The target was a protease inhibitor I42 family protein from Pseudomonadota.

Target sequence: MLIVSVGVPFDVPLNSTPTTGYLWELPSSPVGVELLGSDFKQGPAAAMGDGGTQVFHLRANTSGSYKLNFQLKRRWESTPIETMEVEVKTRN

Starting antibody Fv, numbered sequentially along each chain: VH: QVQLVQSGAEVKKPGASVKVSCKASGYTFTDYFINWMRQAPGQGLEWMGWIDPYMGMKKYADKFQGRVTFTLDTSISTAYMELSRLRSDDTAVYYCARWNFRNRSADYWGQGTLVTVSS VL: DVVMTQSPLSLPVTLGQPASISCRSSQSLLGSDGNNYLHWYLQKPGQSPQLLIYKASNRYSGVPDRFSGSGSGTDFTLKISRVEAEDVGVYYCMQSRGYSSTFGQGTKLEIK

A model of the two together, with the target as the first chain:
């Protein structure tokens, strides 16, 4: 569970190896949460060949509790190989 | 037919910037990464990084971090590589290539763009 | 960084004879899925590189069967069973086990 402030960007880091084509996606963002973009950061040197971290940048624009449903898949395939639910709750 | 067509040769002075285009056809542009490589005269191939046309996510090789920028115009299926603060040792042929995720290799290459940096 | 080392760097060959090129990596290219992420490219004079072999031993579409690749882990070989005039150029190995790629220095094949 992430505790965030309304209007303040927050990050969700998820591990992947993008050159395989398996990438995390957020197919739809809940009403009240905006996806601002994503970046890729390389992993530690000891993780040679394994990959790095996709970092999703988001912002809750309204107060509430939200569930972000990420999918790890290739974009030409319909079925993800992994899913991740991230719960987000605003302060106050 | 998969095809990558690059912009023409450029001559630049040290300190300038160059922007090379790579227009893709014959496949769904947003389904594949675009990789960039370069090759100095008489030298081997050097990987510069990749960009995802679907999400805009990118990775630059450490050597070029801070000097190179990858951009896209998906409406015309075109990738761009911009290299700033050019030096004479940036003289090279620059290539774009499509990344095949199944074999994890670059399968189709552009024709190359010669960038010459001289005073 | 993964360092790729090719030998020989210059390879003069008589037409119709076999050729062999070695590529070694500073780290294993064997992935957890059992594949070796080592590839071979040919750059003919004045042309862009073209993919010959992917994942150590798989011929790319349209590549003649006189080209073959072998090896695993850190030690890989490209073989040409009978060299033809069209095989002239520079051969590169390339690793792609992670999110980045590295090329060997190249092997220039010439007809002597």
């Amino acid at each position: 569970m992430l505790i965030v402030s309304v209007g303040v960007p927050f990050d969700v880091p998820l591990n992947s190896t993008p050159t395989t084509g398996y990438l995390w996606e957020l197919p739809s963002s809940p009403v009240g949460v905006e996806l601002l973009g994503s970046d890729f950061k390389q992993g530690p040197a000891a993780a040679m060949g394994d990959g790095g971290t996709q970092v999703f940048h988001l912002r809750a624009n309204t107060s509430g509790s939200y569930k972000l449903n990420f999918q790890l898949k290739r974009r030409w395939e319909s079925t993800p190989i992994e899913t991740m639910e991230v719960e987000v709750k605003t302060r106050n | 037919q998969v095809q990558l067509v690059q912009s023409g040769a450029e001559v630049k002075k040290p300190g300038a910037s160059v922007k090379v285009s790579c227009k893709a056809s014959g496949y769904t542009f947003t389904d594949y990464f675009i990789n960039w490589m370069r090759q100095a005269p008489g030298q081997g191939l050097e990987w510069m990084g990749w960009i995802d046309p679907y999400m805009g996510m990118k990775k630059y090789a450490d050597k070029f971090q801070g000097r190179v920028t990858f951009t896209l115009d998906t409406s015309i299926s075109t990738a761009y590589m911009e290299l700033s603060r050019l030096r004479s040792d940036d003289t090279a042929v620059y290539y774009c290539a499509r990344w095949n995720f199944r074999n994890r290799s670059a399968d189709y290459w552009g024709q190359g763009t010669l960038v010459t940096v001289s005073s | 960084d993964v360092v790729m080392t090719q030998s020989p760097l210059s390879l003069p060959v008589t037409l119709g004879q076999p050729a062999s090129i070695s590529c070694r990596s500073s780290q294993s290219l064997l992935g957890s899925d059992g594949n070796n992420y080592l590839h071979w490219y040919l750059q003919k004079p004045g042309q862009s590189p073209q993919l010959l072999i992917y994942k150590a031993s798989n011929r790319y579409s349209g590549v003649p069967d006189r080209f073959s690749g072998s090896g695993s882990g850190t030690d890989f070989t490209l073989k040409i069973s009978r060299v033809e005039a069209e095989d002239v150029g520079v051969y590169y190995c390339m690793q792609s086990r992670g999110y980045s790629s590295t090329f060997g220095q190249g092997t220039k094949l010439e007809i002597k």

All structures and outcomes below were computed predictions, not laboratory measurements.

## Step 1: VH F33N

VH F33N replaced a CDR-H1 phenylalanine that rested against target Pro18 and Leu23. Once it was made, the binder was predicted to grip the target more loosely than the parent sequence, meaning the best design so far. No reliable pose emerged, and the mutation was dropped. A small polar amide probably could not cover these nonpolar residues as the ring had.

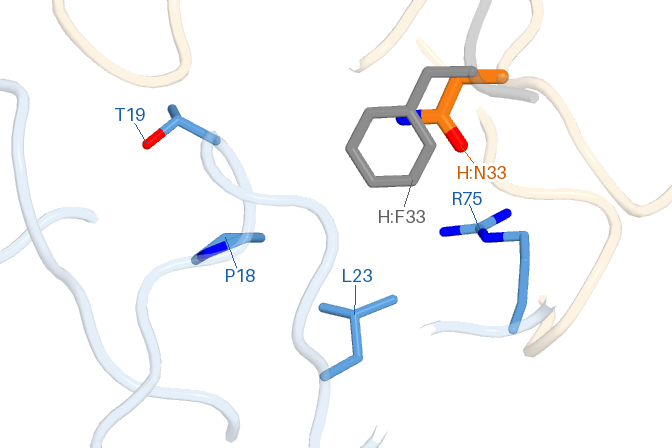
VH F33N, with the old side chain gray, the new one orange, and target Pro18, Thr19, Leu23 and Arg75 blue. Dashes in these pictures mark polar contacts in a single prediction; the text follows the consensus of the predictions, so the two can differ.

## Step 2: VH D52W

VH D52W put tryptophan in place of the CDR-H2 aspartate that formed a salt bridge with target Arg75. Carrying it, the binder was severely impaired in predicted binding, so Asp52 stayed. The complex could not be modelled with confidence. Losing the charge pair was the likely cause, perhaps compounded by the added bulk.

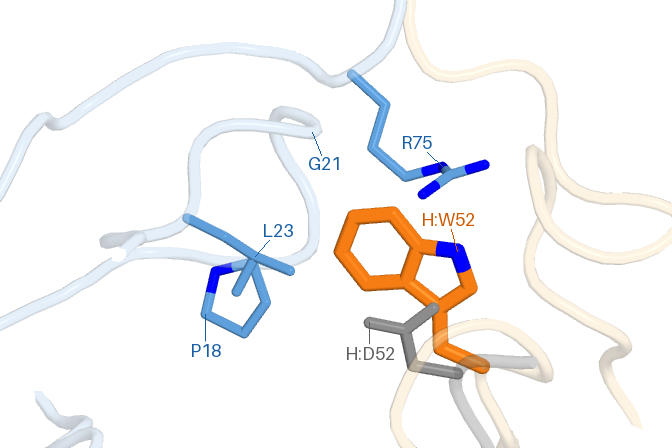
VH D52W beside target Pro18, Gly21, Leu23 and Arg75.

## Step 3: VL S28I

VL S28I changed a CDR-L1 serine that only grazed target Met48. The computed outcome was no real change in binding, and the parent sequence was retained. Isoleucine found no lasting contact, suggesting that this position lay too far toward the rim to matter much.

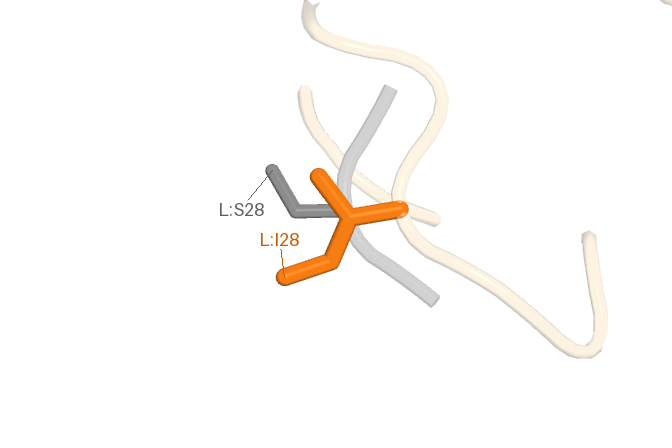
VL S28I, with no target residue near enough to draw.

## Step 4: VH Y54F, M55E, W99R and R104G

Before these mutations, VH Tyr54, Met55 and Arg104 lay against target Arg75, Leu23 and Thr20, respectively. VH Trp99 touched target Thr19 and hydrogen-bonded to its backbone. Once all four were changed, the modelled grip was looser than that of the parent sequence, and the set was discarded. The pose was uncertain. New charges at two packing positions may have been costly, but no single mutation could be blamed.

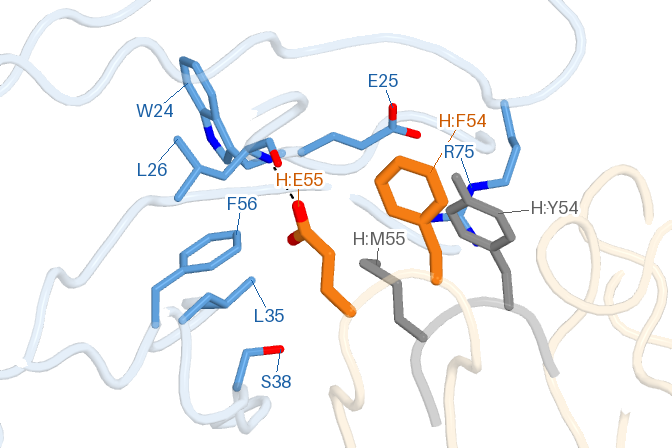
VH M55E and Y54F near target Glu25, Leu26, Phe56 and Arg75.

## Step 5: VH T30L and D31R, VL R97G and G98K

VH Thr30 had hydrogen-bonded through its backbone to target Arg75, while VH Asp31 brushed target Arg75 and Trp76. VL Arg97 had leaned on target Met48 and Gly49, and the VL Gly98 backbone had bonded to target Thr19. Carrying the four mutations, the binder was predicted to bind less well and was set aside. Without a dependable pose, the contacts offered no explanation.

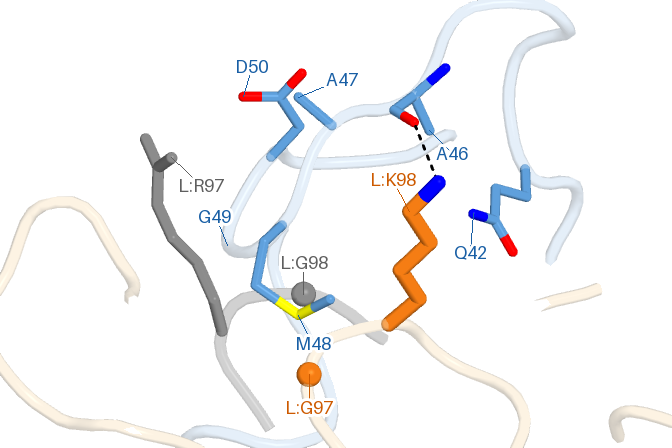
VL G98K and R97G near target Gln42, Met48, Gly49 and Asp50.

## Step 6: VH M57L

VH M57L exchanged a CDR-H2 methionine that touched target Pro18, Asp39, Phe40 and Gln54. The predicted outcome was a gain in binding, and this variant became the parent sequence.

Leucine traded target Pro18 for Ser38 and kept the other partners. Nearby, VH Met55 reached target Phe56, and VH Phe33 and Trp50 met target Thr19, although Phe33 left target Leu23. The shorter, branched side chain may have fitted more snugly against the target's strands, with less flexibility to lose on binding.

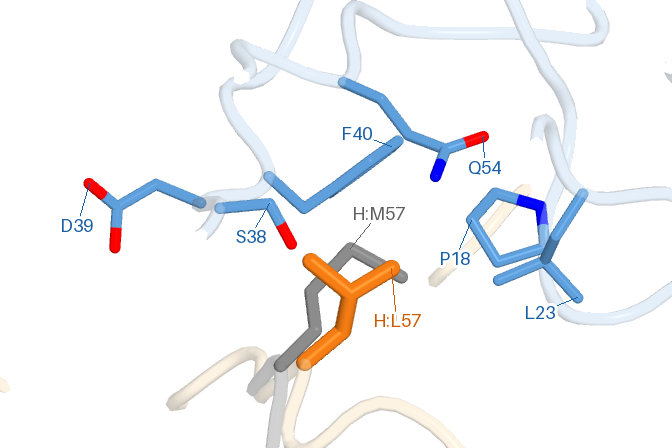
VH M57L among target Pro18, Ser38, Asp39, Phe40 and Gln54.

## Step 7: VH R104D

VH R104D reversed the charge of a CDR-H3 arginine that now hydrogen-bonded to target Thr19 and lay against Thr20. Once it was made, the binder was expected to grip far more loosely than the parent sequence, so Arg104 stayed.

Aspartate only skimmed target Thr19, and the pose shifted. VH Phe33 and Trp50 came off target Pro18, while VH Met55 gained target Glu25 and Leu26. A short acidic side chain probably lacked the reach and chemistry to engage the small helix bearing these threonines.

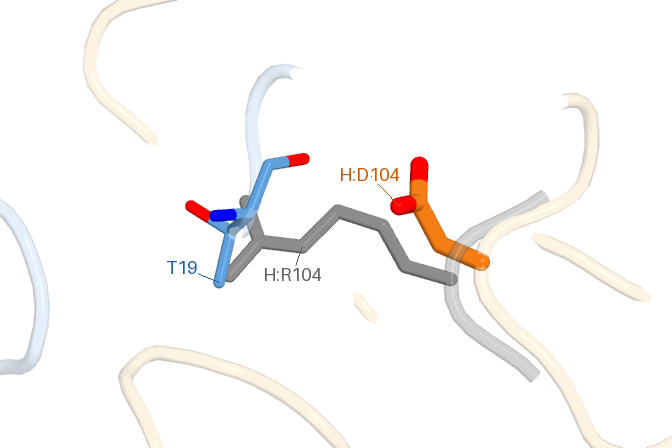
VH R104D beside target Thr19, with the old binder overlaid on the new pose.

## Step 8: VL R97Q

VL R97Q neutralized a CDR-L3 arginine that, in the current parent sequence, formed a salt bridge with target Asp50. Carrying it, the binder was impaired in modelled binding and was not kept. Glutamine made only glancing contact with target Gly49 and Asp50, and VH Phe101 lost target Arg75. The amide was presumably a poor substitute for a positive charge facing this acidic loop residue.

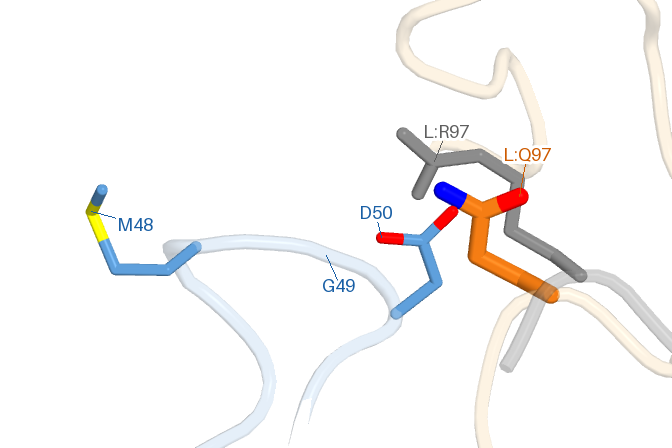
VL R97Q with target Met48, Gly49 and Asp50.

## Step 9: VH D31V, Y54N and L57S, VL Q27V

VH Asp31 had lightly touched target Arg75 and Trp76, and VH Tyr54 had rested on that arginine. VH Leu57 had covered target Ser38 to Phe40 and Gln54, while VL Gln27 met target Met48. The computed outcome of mutating all four was a large loss of binding, leaving the parent sequence in place. No trustworthy pose resulted. Smaller polar residues in CDR-H2 may have removed useful packing, though their effect was not isolated.

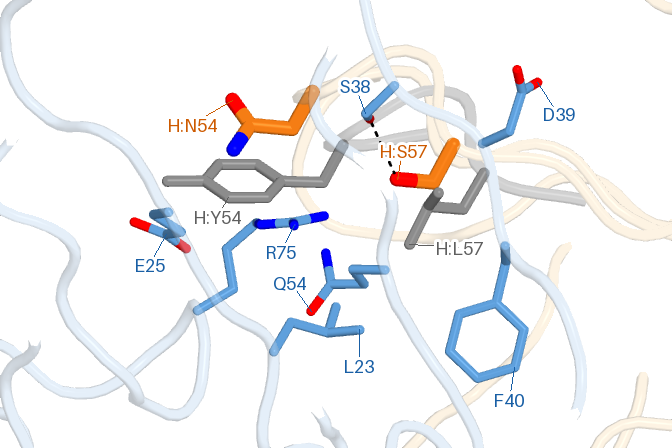
VH L57S and Y54N near target Ser38, Asp39, Phe40, Gln54 and Arg75.

## Step 10: VH T30D, Y32A, D52Y and F101Y

All four original VH residues contacted target Arg75: Thr30 through its backbone, Tyr32 faintly, Asp52 by its salt bridge and Phe101 by packing. Phe101 also covered target Thr19 to Gly21 and Trp76. Once the mutations were made, the predicted grip was far looser, and none was retained. The binder could not be placed reliably. As in step 2, losing Asp52 might alone have been enough.

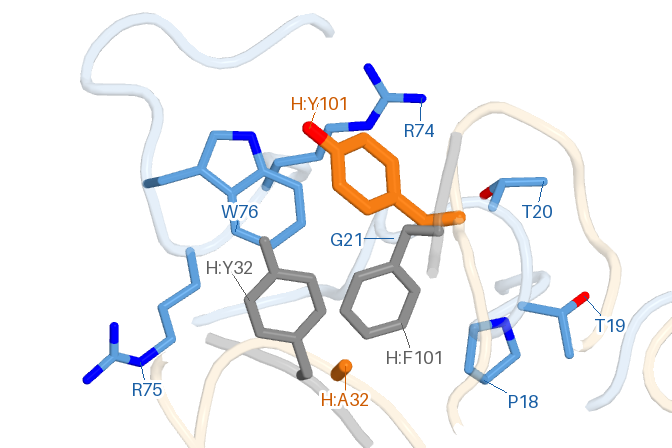
VH F101Y and Y32A near target Thr19, Thr20, Arg75 and Trp76.

## Step 11: VH K58R

VH K58R conserved the charge of a CDR-H2 lysine that scarcely reached target Phe40. Carrying it, the binder had poorer predicted binding than the parent sequence, so lysine stayed. Arginine made the same marginal contact, and VH Phe33 regained target Leu23. These contacts did not explain the decline.

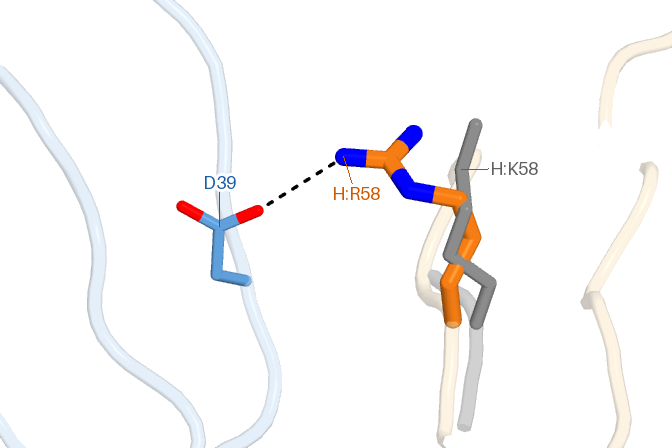
VH K58R beside target Asp39.

## Step 12: VH D52Q

VH D52Q substituted a neutral amide for the carboxylate paired with target Arg75. The modelled outcome was a large loss of binding, and the mutation was rejected. No convincing pose was found. Because polar glutamine fared as poorly as bulky tryptophan had, the missing negative charge seemed the likeliest shared cause.

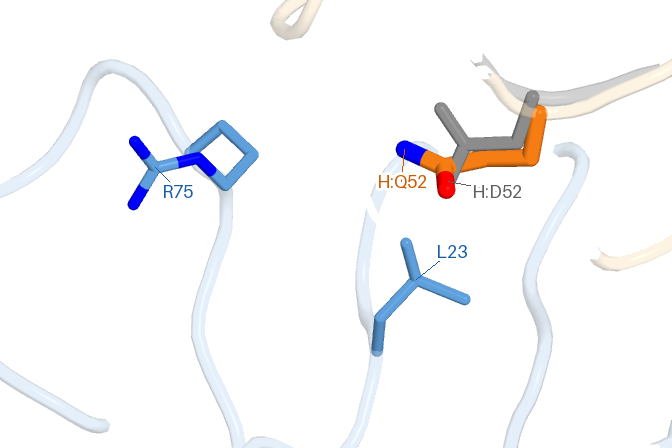
VH D52Q with target Leu23 and Arg75.

## Step 13: VH Y32S, W99F, R102K and R104N

In the parent sequence, VH Tyr32 grazed target Arg75, and VH Arg102 had no stable partner. VH Trp99 and Arg104 both hydrogen-bonded to target Thr19, with Arg104 also touching target Thr20. Once all four were mutated, the binder was predicted to hold the target more loosely and was set aside.

Ser32 and Lys102 behaved like their predecessors. Phe99, lacking the indole NH, touched target Thr19 without a hydrogen bond. Asn104 bonded to that threonine's backbone but lost target Thr20. Thinner packing on the helix may have mattered, since VH Phe33 and Trp50 also left target Thr19.

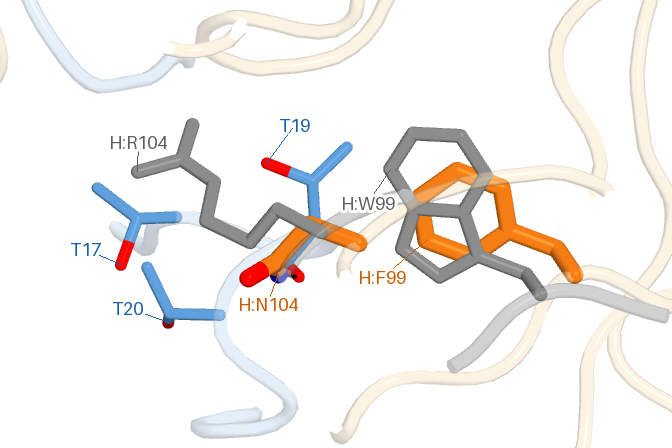
VH R104N and W99F with target Thr17, Thr19 and Thr20.

## Step 14: VH D52Q, M55E, G56D and R104N

VH Asp52 had paired with target Arg75, VH Met55 had nestled against target Leu23 and Phe56, and VH Arg104 had engaged target Thr19 and Thr20. VH Gly56 had no consistent contact. Carrying these mutations, the binder was greatly impaired in computed binding, and the parent sequence stood. The pose was unresolved. D52Q alone had caused a large predicted loss, so little could be inferred about its companions.

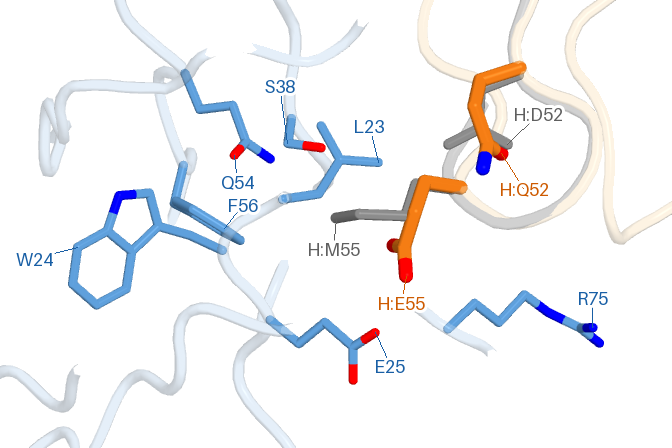
VH M55E and D52Q near target Leu23, Glu25, Phe56 and Arg75.

## Step 15: VH Y54L and F101L, VL G98A and Y99V

VH Tyr54 had lain against target Arg75, and VH Phe101 had spanned target Thr19 to Gly21, Arg75 and Trp76. The VL Gly98 backbone had bonded to target Thr19, while VL Tyr99 touched target Phe40, Gln42 and Gly51. The predicted outcome of the four mutations was a large gain in binding, and all were carried forward.

In a shifted pose, VH Leu54 contacted target Glu25 and Arg75, and VH Leu101 kept only target Arg75 and Trp76. VL Ala98 lost its hydrogen bond. VL Val99 fitted against target Pro18, Phe40, Gln42 and Gly49, adding a backbone-to-backbone hydrogen bond with Gly49.

Replacing three aromatic rings with smaller aliphatic groups may have let the loops settle closer, though no mutation could be credited individually. VH Phe33, Trp50 and Met55 changed partners just as in step 7, so that rearrangement alone did not explain the gain.

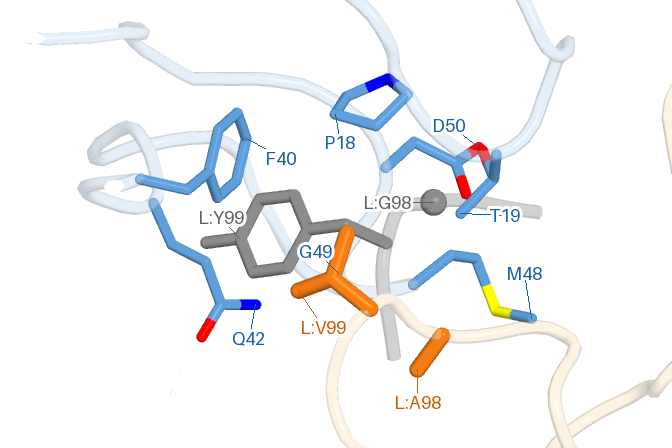
VL Y99V and G98A among target Pro18, Thr19, Phe40, Gln42 and Gly49.

## What the predictions favored

The best design combined VH Y54L, M57L and F101L with VL G98A and Y99V, and was predicted to bind far better than the start, with a confidently modelled interface.

Final sequence: VH: QVQLVQSGAEVKKPGASVKVSCKASGYTFTDYFINWMRQAPGQGLEWMGWIDPLMGLKKYADKFQGRVTFTLDTSISTAYMELSRLRSDDTAVYYCARWNLRNRSADYWGQGTLVTVSS VL: DVVMTQSPLSLPVTLGQPASISCRSSQSLLGSDGNNYLHWYLQKPGQSPQLLIYKASNRYSGVPDRFSGSGSGTDFTLKISRVEAEDVGVYYCMQSRAVSSTFGQGTKLEIK

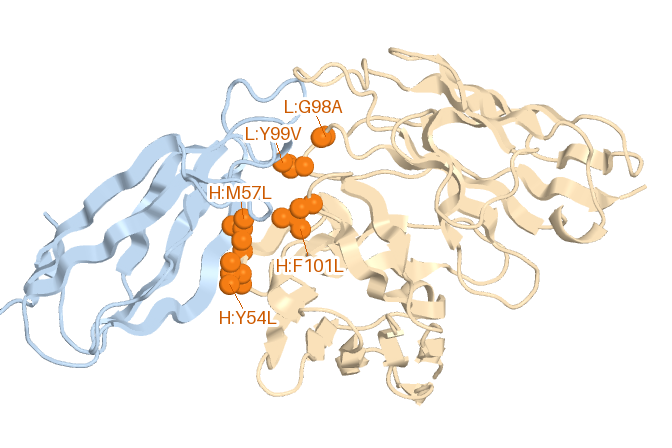
The final complex, with the target pale blue, the binder pale orange and side chains differing from the start as orange spheres.

Above all, the predictions favored aspartate at VH 52 opposite target Arg75, as every variant lacking it fared far worse. Leucines at VH 54 and 101 flanked that arginine in the best design.

Along the target's strands, they favored leucine at VH 57. Beside it, VH Met55 covered target Glu25, Leu26, Leu35 and Phe56, and the backbone of VH 55 to 58 hydrogen-bonded to target Ser38. VH Lys58 formed a salt bridge with target Asp39, and VH Lys59 bonded to target Gln42.

Elsewhere, they favored phenylalanine at VH 33 against target Leu23, arginine at VH 104 by target Thr19, and arginine at VL 97 facing target Asp50. Compact valine at VL 99 suited the surface around target Phe40 and Gly49, at least alongside its companion mutations. The changes to avoid were neutralizing VH Asp52 or VL Arg97, making VH 104 acidic, placing a small polar residue at VH 33, and swapping VH Lys58 for arginine.